The target is a TOBE domain-containing protein from Nostoc.

Target sequence: MGSPLELYHHPRNLFVAGFIGSPKMNFISVTVSAVNDSGATVRLPGDATVMIPVQPKMSVGDRATLGIRPEHLRLDRNDSSVNGEVLVVERLGGETFLYIKITGGETIVVQTDGDNPAKMHDYVPIYINGELCHLFARNGEAIPKVHRHHLTQNESHEQQYQHRLSNQAE

Starting minibinder sequence: DYGERLRRLYEEGVERLRRAIERGESDGALFLILKDYSQKWQALVAEVLQVPNGRRIVRNFRRWARQ

Co-folded model of the target and the binder:
């Protein structure tokens, strides 16, 4: 393996390195239920759906992976995309992380910066904003988004360097 | 030992990724390694945080991995 620093400078390698040291993305197994000009609709555990604005490169029935960051998940909305059980609450400085077992799915992390009253063993609804999701094909290739907003396309890369997801967040 | 399990998971993830990069594997293959690691990591950390001294174990690991 070459120098760790050399591997971190390529965008692909920078994204990868960020995960090994401090994983910063939740991954949820999903199935494509509809595809059109606006994006792909995927079925989550528990049969709710989310529309992700990606190019129409997938087909109905395809298995895929939804990616979303802990800080982009919301618990303060009435319309939930998934439900899960709070396994444990971790406080790291000014941030709080909820480790949640999705009903029929994976364990994910939700980052909250408020006084969320959720406690260990609570069952909570979790809202997933499709605009903030990434979609990956079965072979792991990312499906390009329909609209790329330069202000948001670098969020994971630059946020990695801001230490928001560093030792305090982890 | 949970601390050892965290370190082994991390080291295995790093080694798998390093070898995949050296072989010139595709971005998709690298993603699959990261997905597998991330899912195992989040499940293990949640398990560790539920035991006595679990917060200390996780904090010590994060300090170690950052170095």
């Amino acid at each position: 393996m070459g120098s760790p620093l050399e591997l971190y400078h390529h965008p692909r390698n920078l994204f990868v390195a960020g995960f090994i040291g401090s994983p910063k993305m939740n991954f949820i197994s999903v199935t494509v239920s509809a595809v059109n000009d606006s994006g792909a609709t995927v079925r989550l555990p528990g049969d709710a759906t989310v529309m992700i604005p990606v190019q129409p490169k997938m087909s109905v029935g395809d298995r895929a992976t939804l990616g979303i960051r802990p800080e982009h998940l919301r618990l303060d909305r009435n319309d939930s995309s998934v439900n899960g059980e709070v396994l444990v609450v971790e406080r790291l400085g000014g941030e709080t992380f909820l480790y949640i077992k999705i009903t029929g799915g994976e364990t994910i992390v939700v980052q909250t910066d408020g006084d969320n009253p959720a406690k260990m063993h609570d069952y909570v609804p979790i809202y997933i904003n499709g605009e903030l999701c990434h979609l990956f094909a079965r072979n792991g290739e990312a499906i390009p988004k329909v609209h790329r907003h330069h202000l948001t396309q670098n969020e994971s890369h630059e946020q990695q360097y801001q230490h928001r997801l560093s030792n305090q967040a982890e | 030992d949970y601390g050892e399990r965290l370190r082994r998971l991390y080291e295995e993830g790093v080694e798998r990724l390093r070898r995949a990069i050296e072989r010139g594997e595709s971005d998709g293959a690298l993603f699959l390694i990261l997905k597998d690691y991330s899912q195992k990591w989040q499940a293990l950390v949640a398990e560790v945080l539920q035991v006595p001294n679990g917060r200390r174990i996780v904090r010590n690991f994060r300090r170690w991995a950052r170095q």

All structures and binding effects here are model predictions, and experiments might show something different.

## Design 1: G28K/K35F/A46S

All three positions lie on the binder's helix 2: G28 grazes target N139, G140 and E141, K35 contacts target F27 and hydrogen-bonds to T65, and A46 meets target Y99. Predicted binding is greatly reduced. The binder can no longer be placed reliably. Added bulk at 28 or 35 may crowd the interface, but the edits cannot be separated.

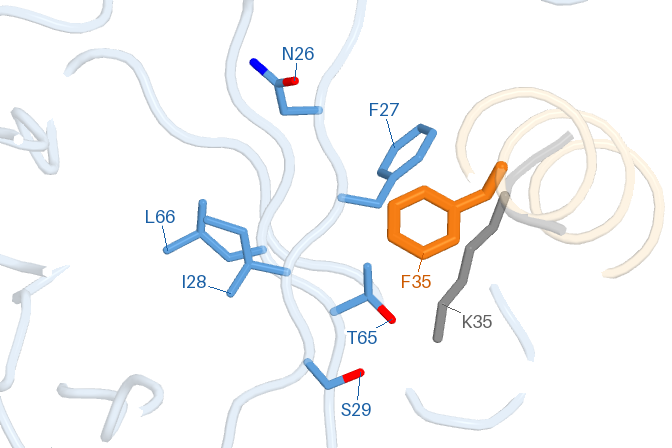
K35F, overlaid on the earlier pose near target F27 and T65, with the old side chain gray, the new one orange and target residues blue. These views use one predicted model apiece and draw its polar contacts as dashes; the text goes by what most predictions agree on, which may be fewer bonds.

## Design 2: G28Q/F31Y/Q39R

Alongside G28, this changes F31, which nestles among target F27, T65, F136 and G140, and Q39, which touches target F27 and hydrogen-bonds to its backbone. The combination is expected to hurt badly. Again the pose is uncertain, so no contacts explain the loss.

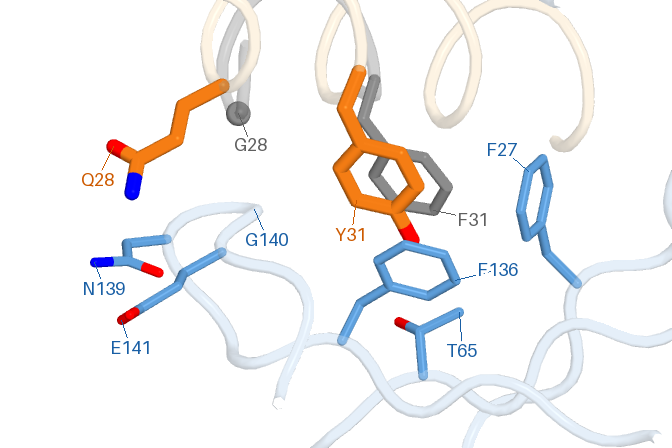
F31Y and G28Q near target F27, F136 and G140.

## Design 3: Q39F

Here Q39, the backbone partner of target F27, changes alone. Predicted binding is essentially unchanged. The new ring lies against target F27 and E106, perhaps making up for the lost hydrogen bond.

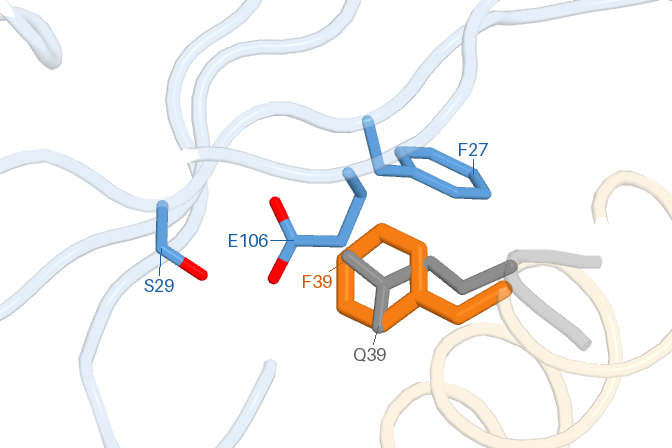
Q39F beside target F27, S29 and E106.

## Design 4: R62K

R62, on helix 3, forms a salt bridge with target E90. Lysine leaves predicted binding about the same. The binder shifts, and K62 touches target I20 and hydrogen-bonds to its backbone, apparently an adequate substitute.

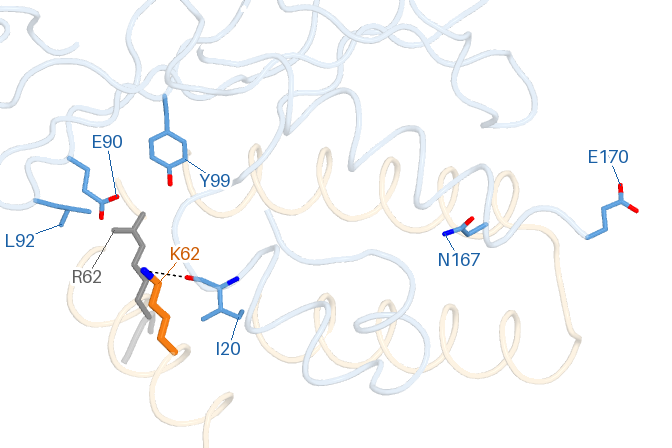
R62K near target I20, E90 and Y99.

## Design 5: G13A/L49F/R62H

G13, on helix 1, brushes target I20, L49 covers target V88, E90 and Y99, and R62 pairs with that same E90. Predicted binding is reduced. A13 makes no lasting contact and F49 keeps leucine's partners. H62 loses the salt bridge and gains little, a plausible cost, although binder R55 takes over the pairing.

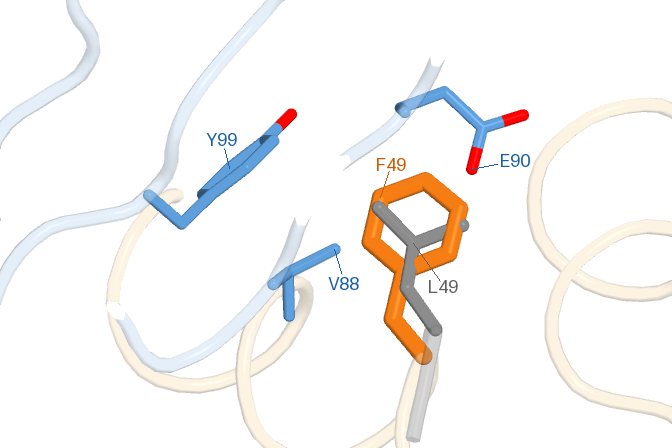
L49F against target V88, E90 and Y99.

## Design 6: R18N/A29S/Q39R

R18 has no regular partner, A29 skims target N139, and Q39 binds the target backbone at F27. These edits are expected to hurt. N18 and S29 of the binder add no contacts, while R39 trades the backbone bond for a hydrogen bond to target S29 and a salt bridge with E106. These contacts do not explain the decline.

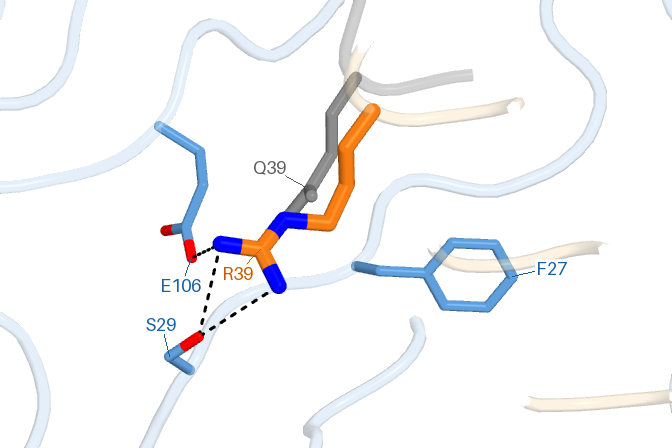
Q39R with target F27, S29 and E106.

## Design 7: K35V

K35 lies along target F27 and hydrogen-bonds to T65. With valine, predicted binding is improved, and this becomes the parent sequence. V35 keeps only the F27 contact, while binder Y10 and V14 engage target F15. A compact hydrophobic group probably suits this aromatic surface better than a flexible, charged one.

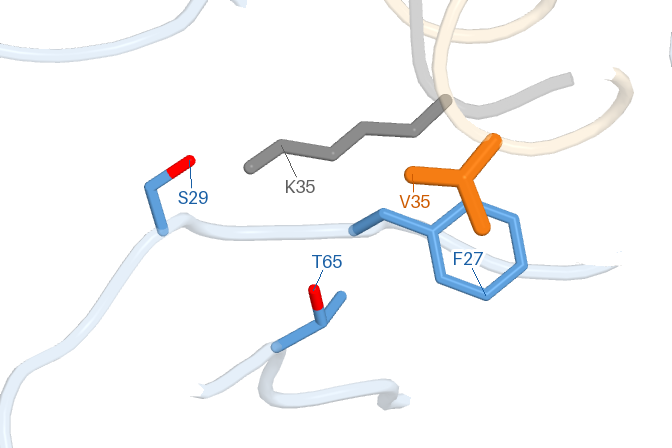
K35V beside target F27 and T65.

## Design 8: A29L

A29 sits at the interface rim, just reaching target N139. Leucine reduces predicted binding. It gains no contact of its own, and the binder shifts, pulling its Y10 and V14 off target F15. Losing those helix 1 contacts may be the cost.

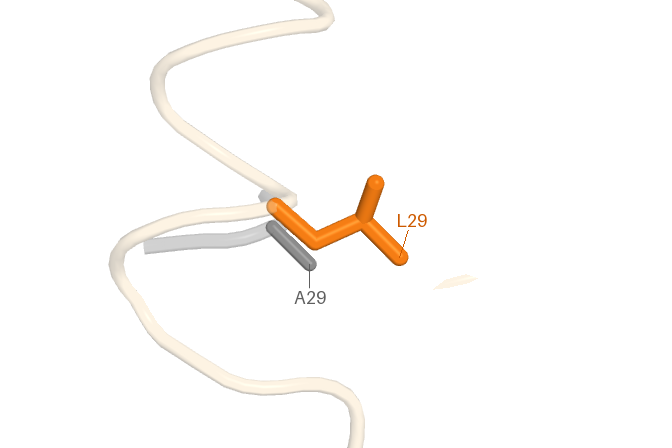
A29L, with no target residue close enough to draw.

## Design 9: G13R/D27Q/Q42F

In the parent sequence, G13 grazes target F15, D27 touches target P4, and Q42 meets target V109. Predicted binding is roughly unchanged. R13 and Q27 find no stable partners, while F42 spreads over target P23, M25, N26 and V109. The pose moves and binder Y10 and Y37 leave target F15, so gains and losses may cancel.

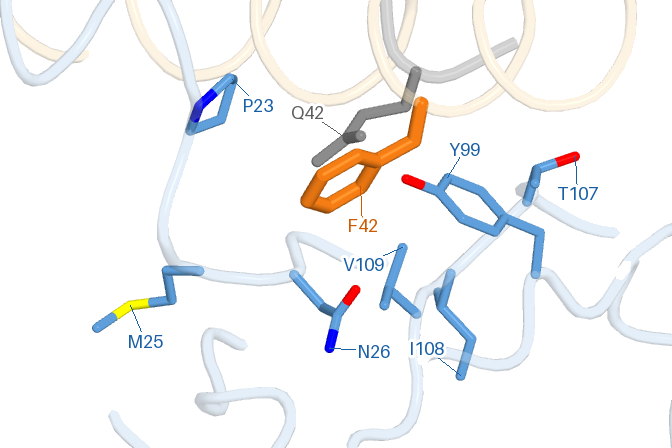
Q42F among target P23, M25, N26 and V109.

## Design 10: L34T/Q39E/F61I

L34 rests against target F15, Q39 bonds to target F27, and F61, on helix 3, contacts target I20. Predicted binding falls sharply. T34 still reaches F15, but I61 loses I20, E39 approaches the like-charged target E106, and the pose shifts. Repulsion and lost hydrophobic contact could both contribute.

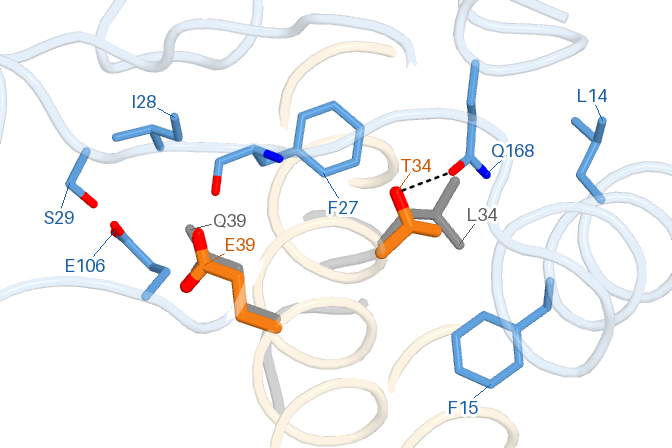
L34T and Q39E near target F15, F27 and E106.

## Design 11: W41R

W41 lies against target F19 and I20. Arginine makes little difference to predicted binding. It hydrogen-bonds to the F19 backbone and pairs with the target's terminal E170, perhaps offsetting the lost ring and several lost helix 1 contacts.

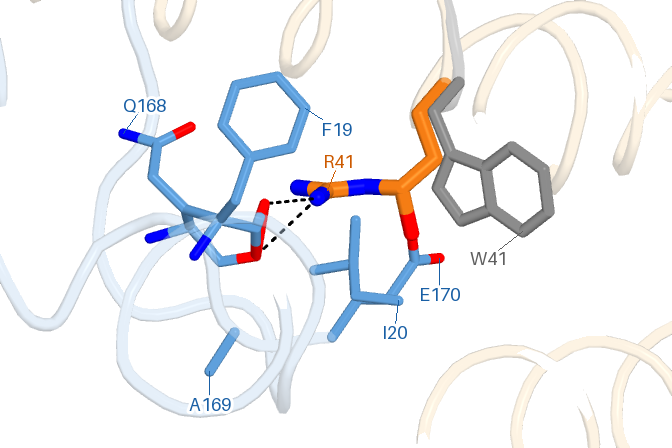
W41R near target F19, I20 and E170.

## Design 12: F31Y/L32I/V58T

F31 fits among target F27, F136 and G140, L32 covers target N139 and G140, and V58 skims target E90. Together the edits are expected to hurt severely. I32 and T58 keep their contacts, whereas Y31 only grazes G140. The aromatic pocket may not accept a hydroxyl, which would also fit design 2, though F31Y is never tested alone.

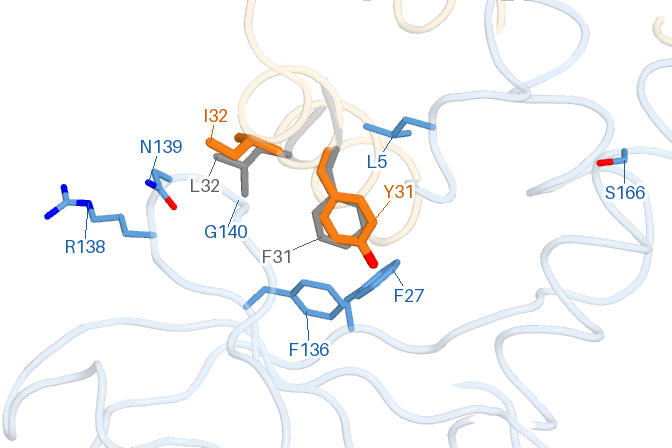
F31Y and L32I near target F27, F136, N139 and G140.

## Design 13: R55Q

R55, on helix 3, hydrogen-bonds to the backbone of target V89. Predicted binding holds steady. Q55 only brushes V89, suggesting that the bond contributes little.

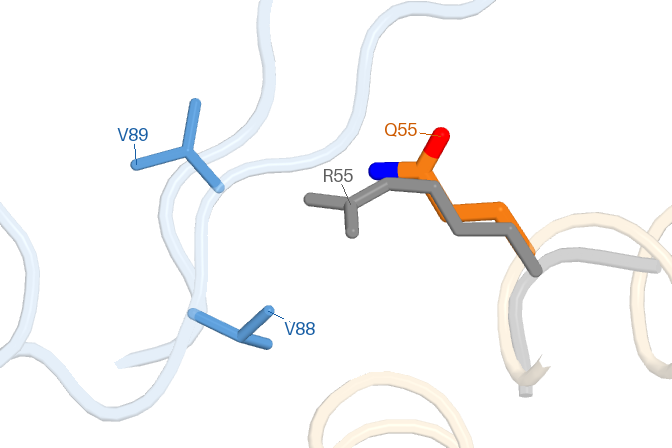
R55Q beside target V88 and V89.

## Design 14: D27E/Q39N/L49M

D27 touches target P4, Q39 bonds to target F27, and L49 spans target V88, E90 and Y99. Predicted binding is improved, making this the new parent sequence. E27 has no lasting partner, the shorter N39 keeps the backbone bond, and M49 retains V88 and E90. Binder W41 and Q42 gain hydrogen bonds to the target backbone at I20 and F19, respectively. Helix 2 may sit better, but no single edit can take the credit.

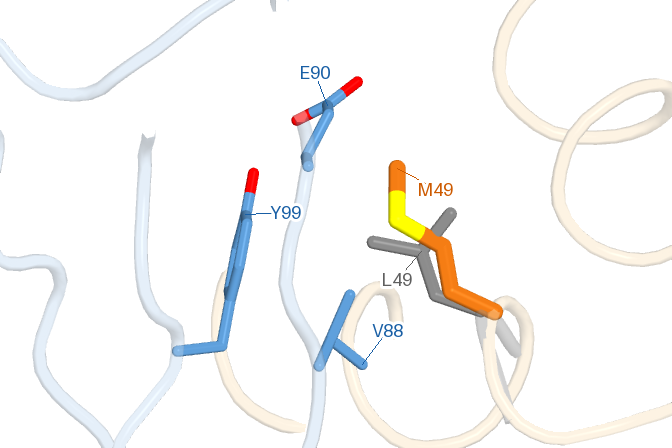
L49M near target V88, E90 and Y99.

## Design 15: L32F/L34P/Y37L

L32 covers target N139 and G140, while L34 and Y37 both contact target F15. Predicted binding is much reduced. F32 moves to target R138, L37 touches F15 and F19, and P34 loses contact. Proline cannot donate a helical backbone hydrogen bond, so distortion of helix 2 is a likely contributor.

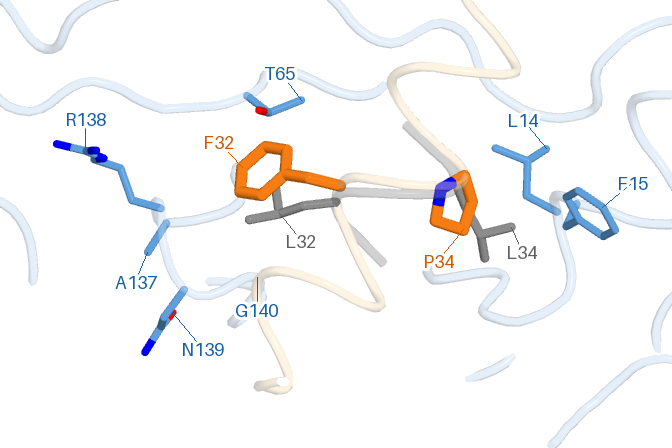
L32F and L34P near target F15, R138 and N139.

## Design 16: Y10N/R62S/Q67Y

Y10 lies against target F15 and I20, and the terminal Q67 has no regular partner. R62 now hydrogen-bonds to target Y99 and the backbone of I20 and G21, besides pairing with E90. This set is expected to hurt greatly. N10 and S62 scarcely reach I20, Y67 adds nothing, and the binder shifts, probably because two anchors are shortened at once.

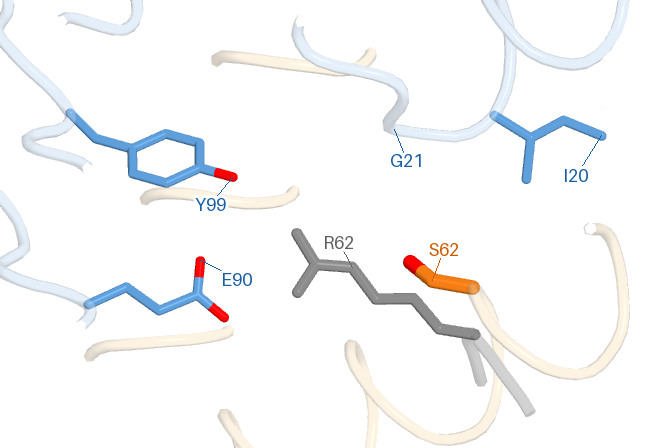
R62S near target I20, G21, E90 and Y99.

## Design 17: E22D/L32I/S38F

E22 makes no lasting contact, L32 meets target N139 and G140, and S38 sits against target F19 and F27. Predicted binding drops steeply. D22 stays free, I32 keeps only G140, and F38 retains serine's neighbours. Binder W41 and Q42 lose their bonds to the target's I20 and F19 backbone, so the ring may be wedging helix 2 away, though L32I could contribute too.

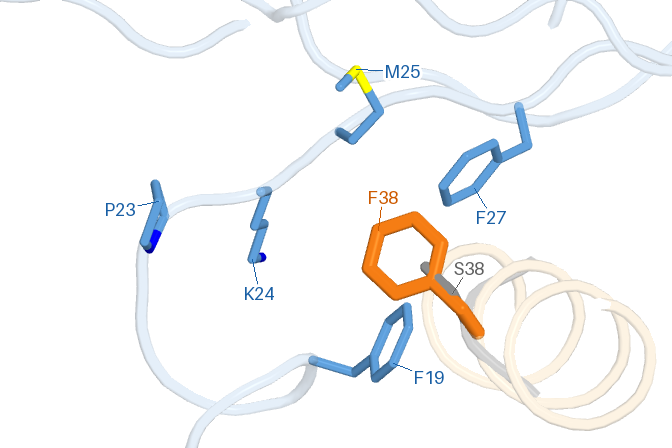
S38F near target F19, P23 and F27.

## Design 18: R62L

This changes only R62, with its polar links to target I20, G21, E90 and Y99. Predicted binding is reduced. L62 keeps just a nonpolar contact with I20. Since lysine was tolerated in the starting binder, the site seems to prefer a long, positive hydrogen-bond donor.

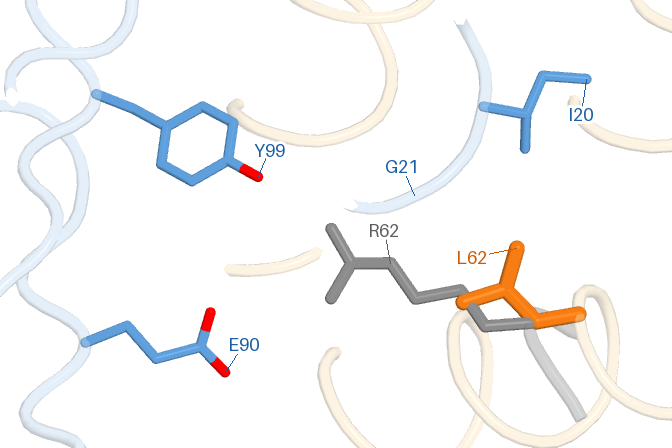
R62L near target I20, G21, E90 and Y99.

## What this target wants

The best is design 14, which carries D27E/K35V/Q39N/L49M and is predicted to bind far better than the starting binder, with a confidently modelled interface.

Final sequence: DYGERLRRLYEEGVERLRRAIERGESEGALFLILVDYSNKWQALVAEVMQVPNGRRIVRNFRRWARQ

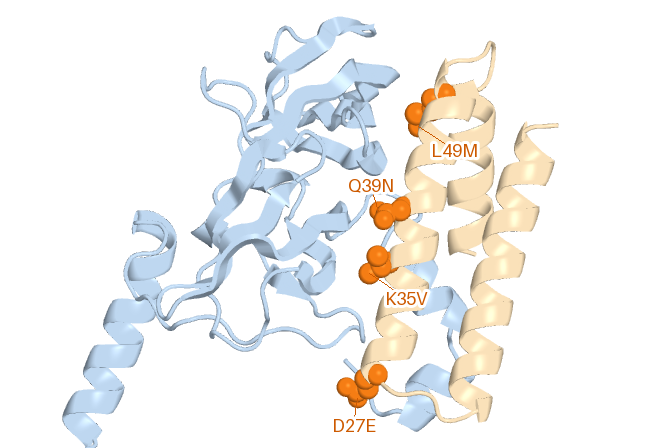
The final complex, with the target pale blue, the binder pale orange and the changed side chains as orange spheres.

The predictions favor a largely hydrophobic face, with binder Y10, V14, L17, L34 and Y37 around target F15, phenylalanine at 31 against target F27 and F136, and compact valine at 35. Binder V45, A46 and M49 cover the target strands bearing V88 and Y99. Polar contacts complete the interface: binder N39, W41 and Q42 bond to the target backbone, and R62 links the target's I20–G21 loop to E90 and Y99. Binder positions 39, 41 and 55 each tolerate a quite different side chain.

The predictions disfavor leucine at binder position 29 or 62. With less certainty, since the edits came in groups, they also argue against bulk at 28 or 38, tyrosine at 31, isoleucine at 32, proline within helix 2, a short side chain at 10, and an acid at 39 facing target E106.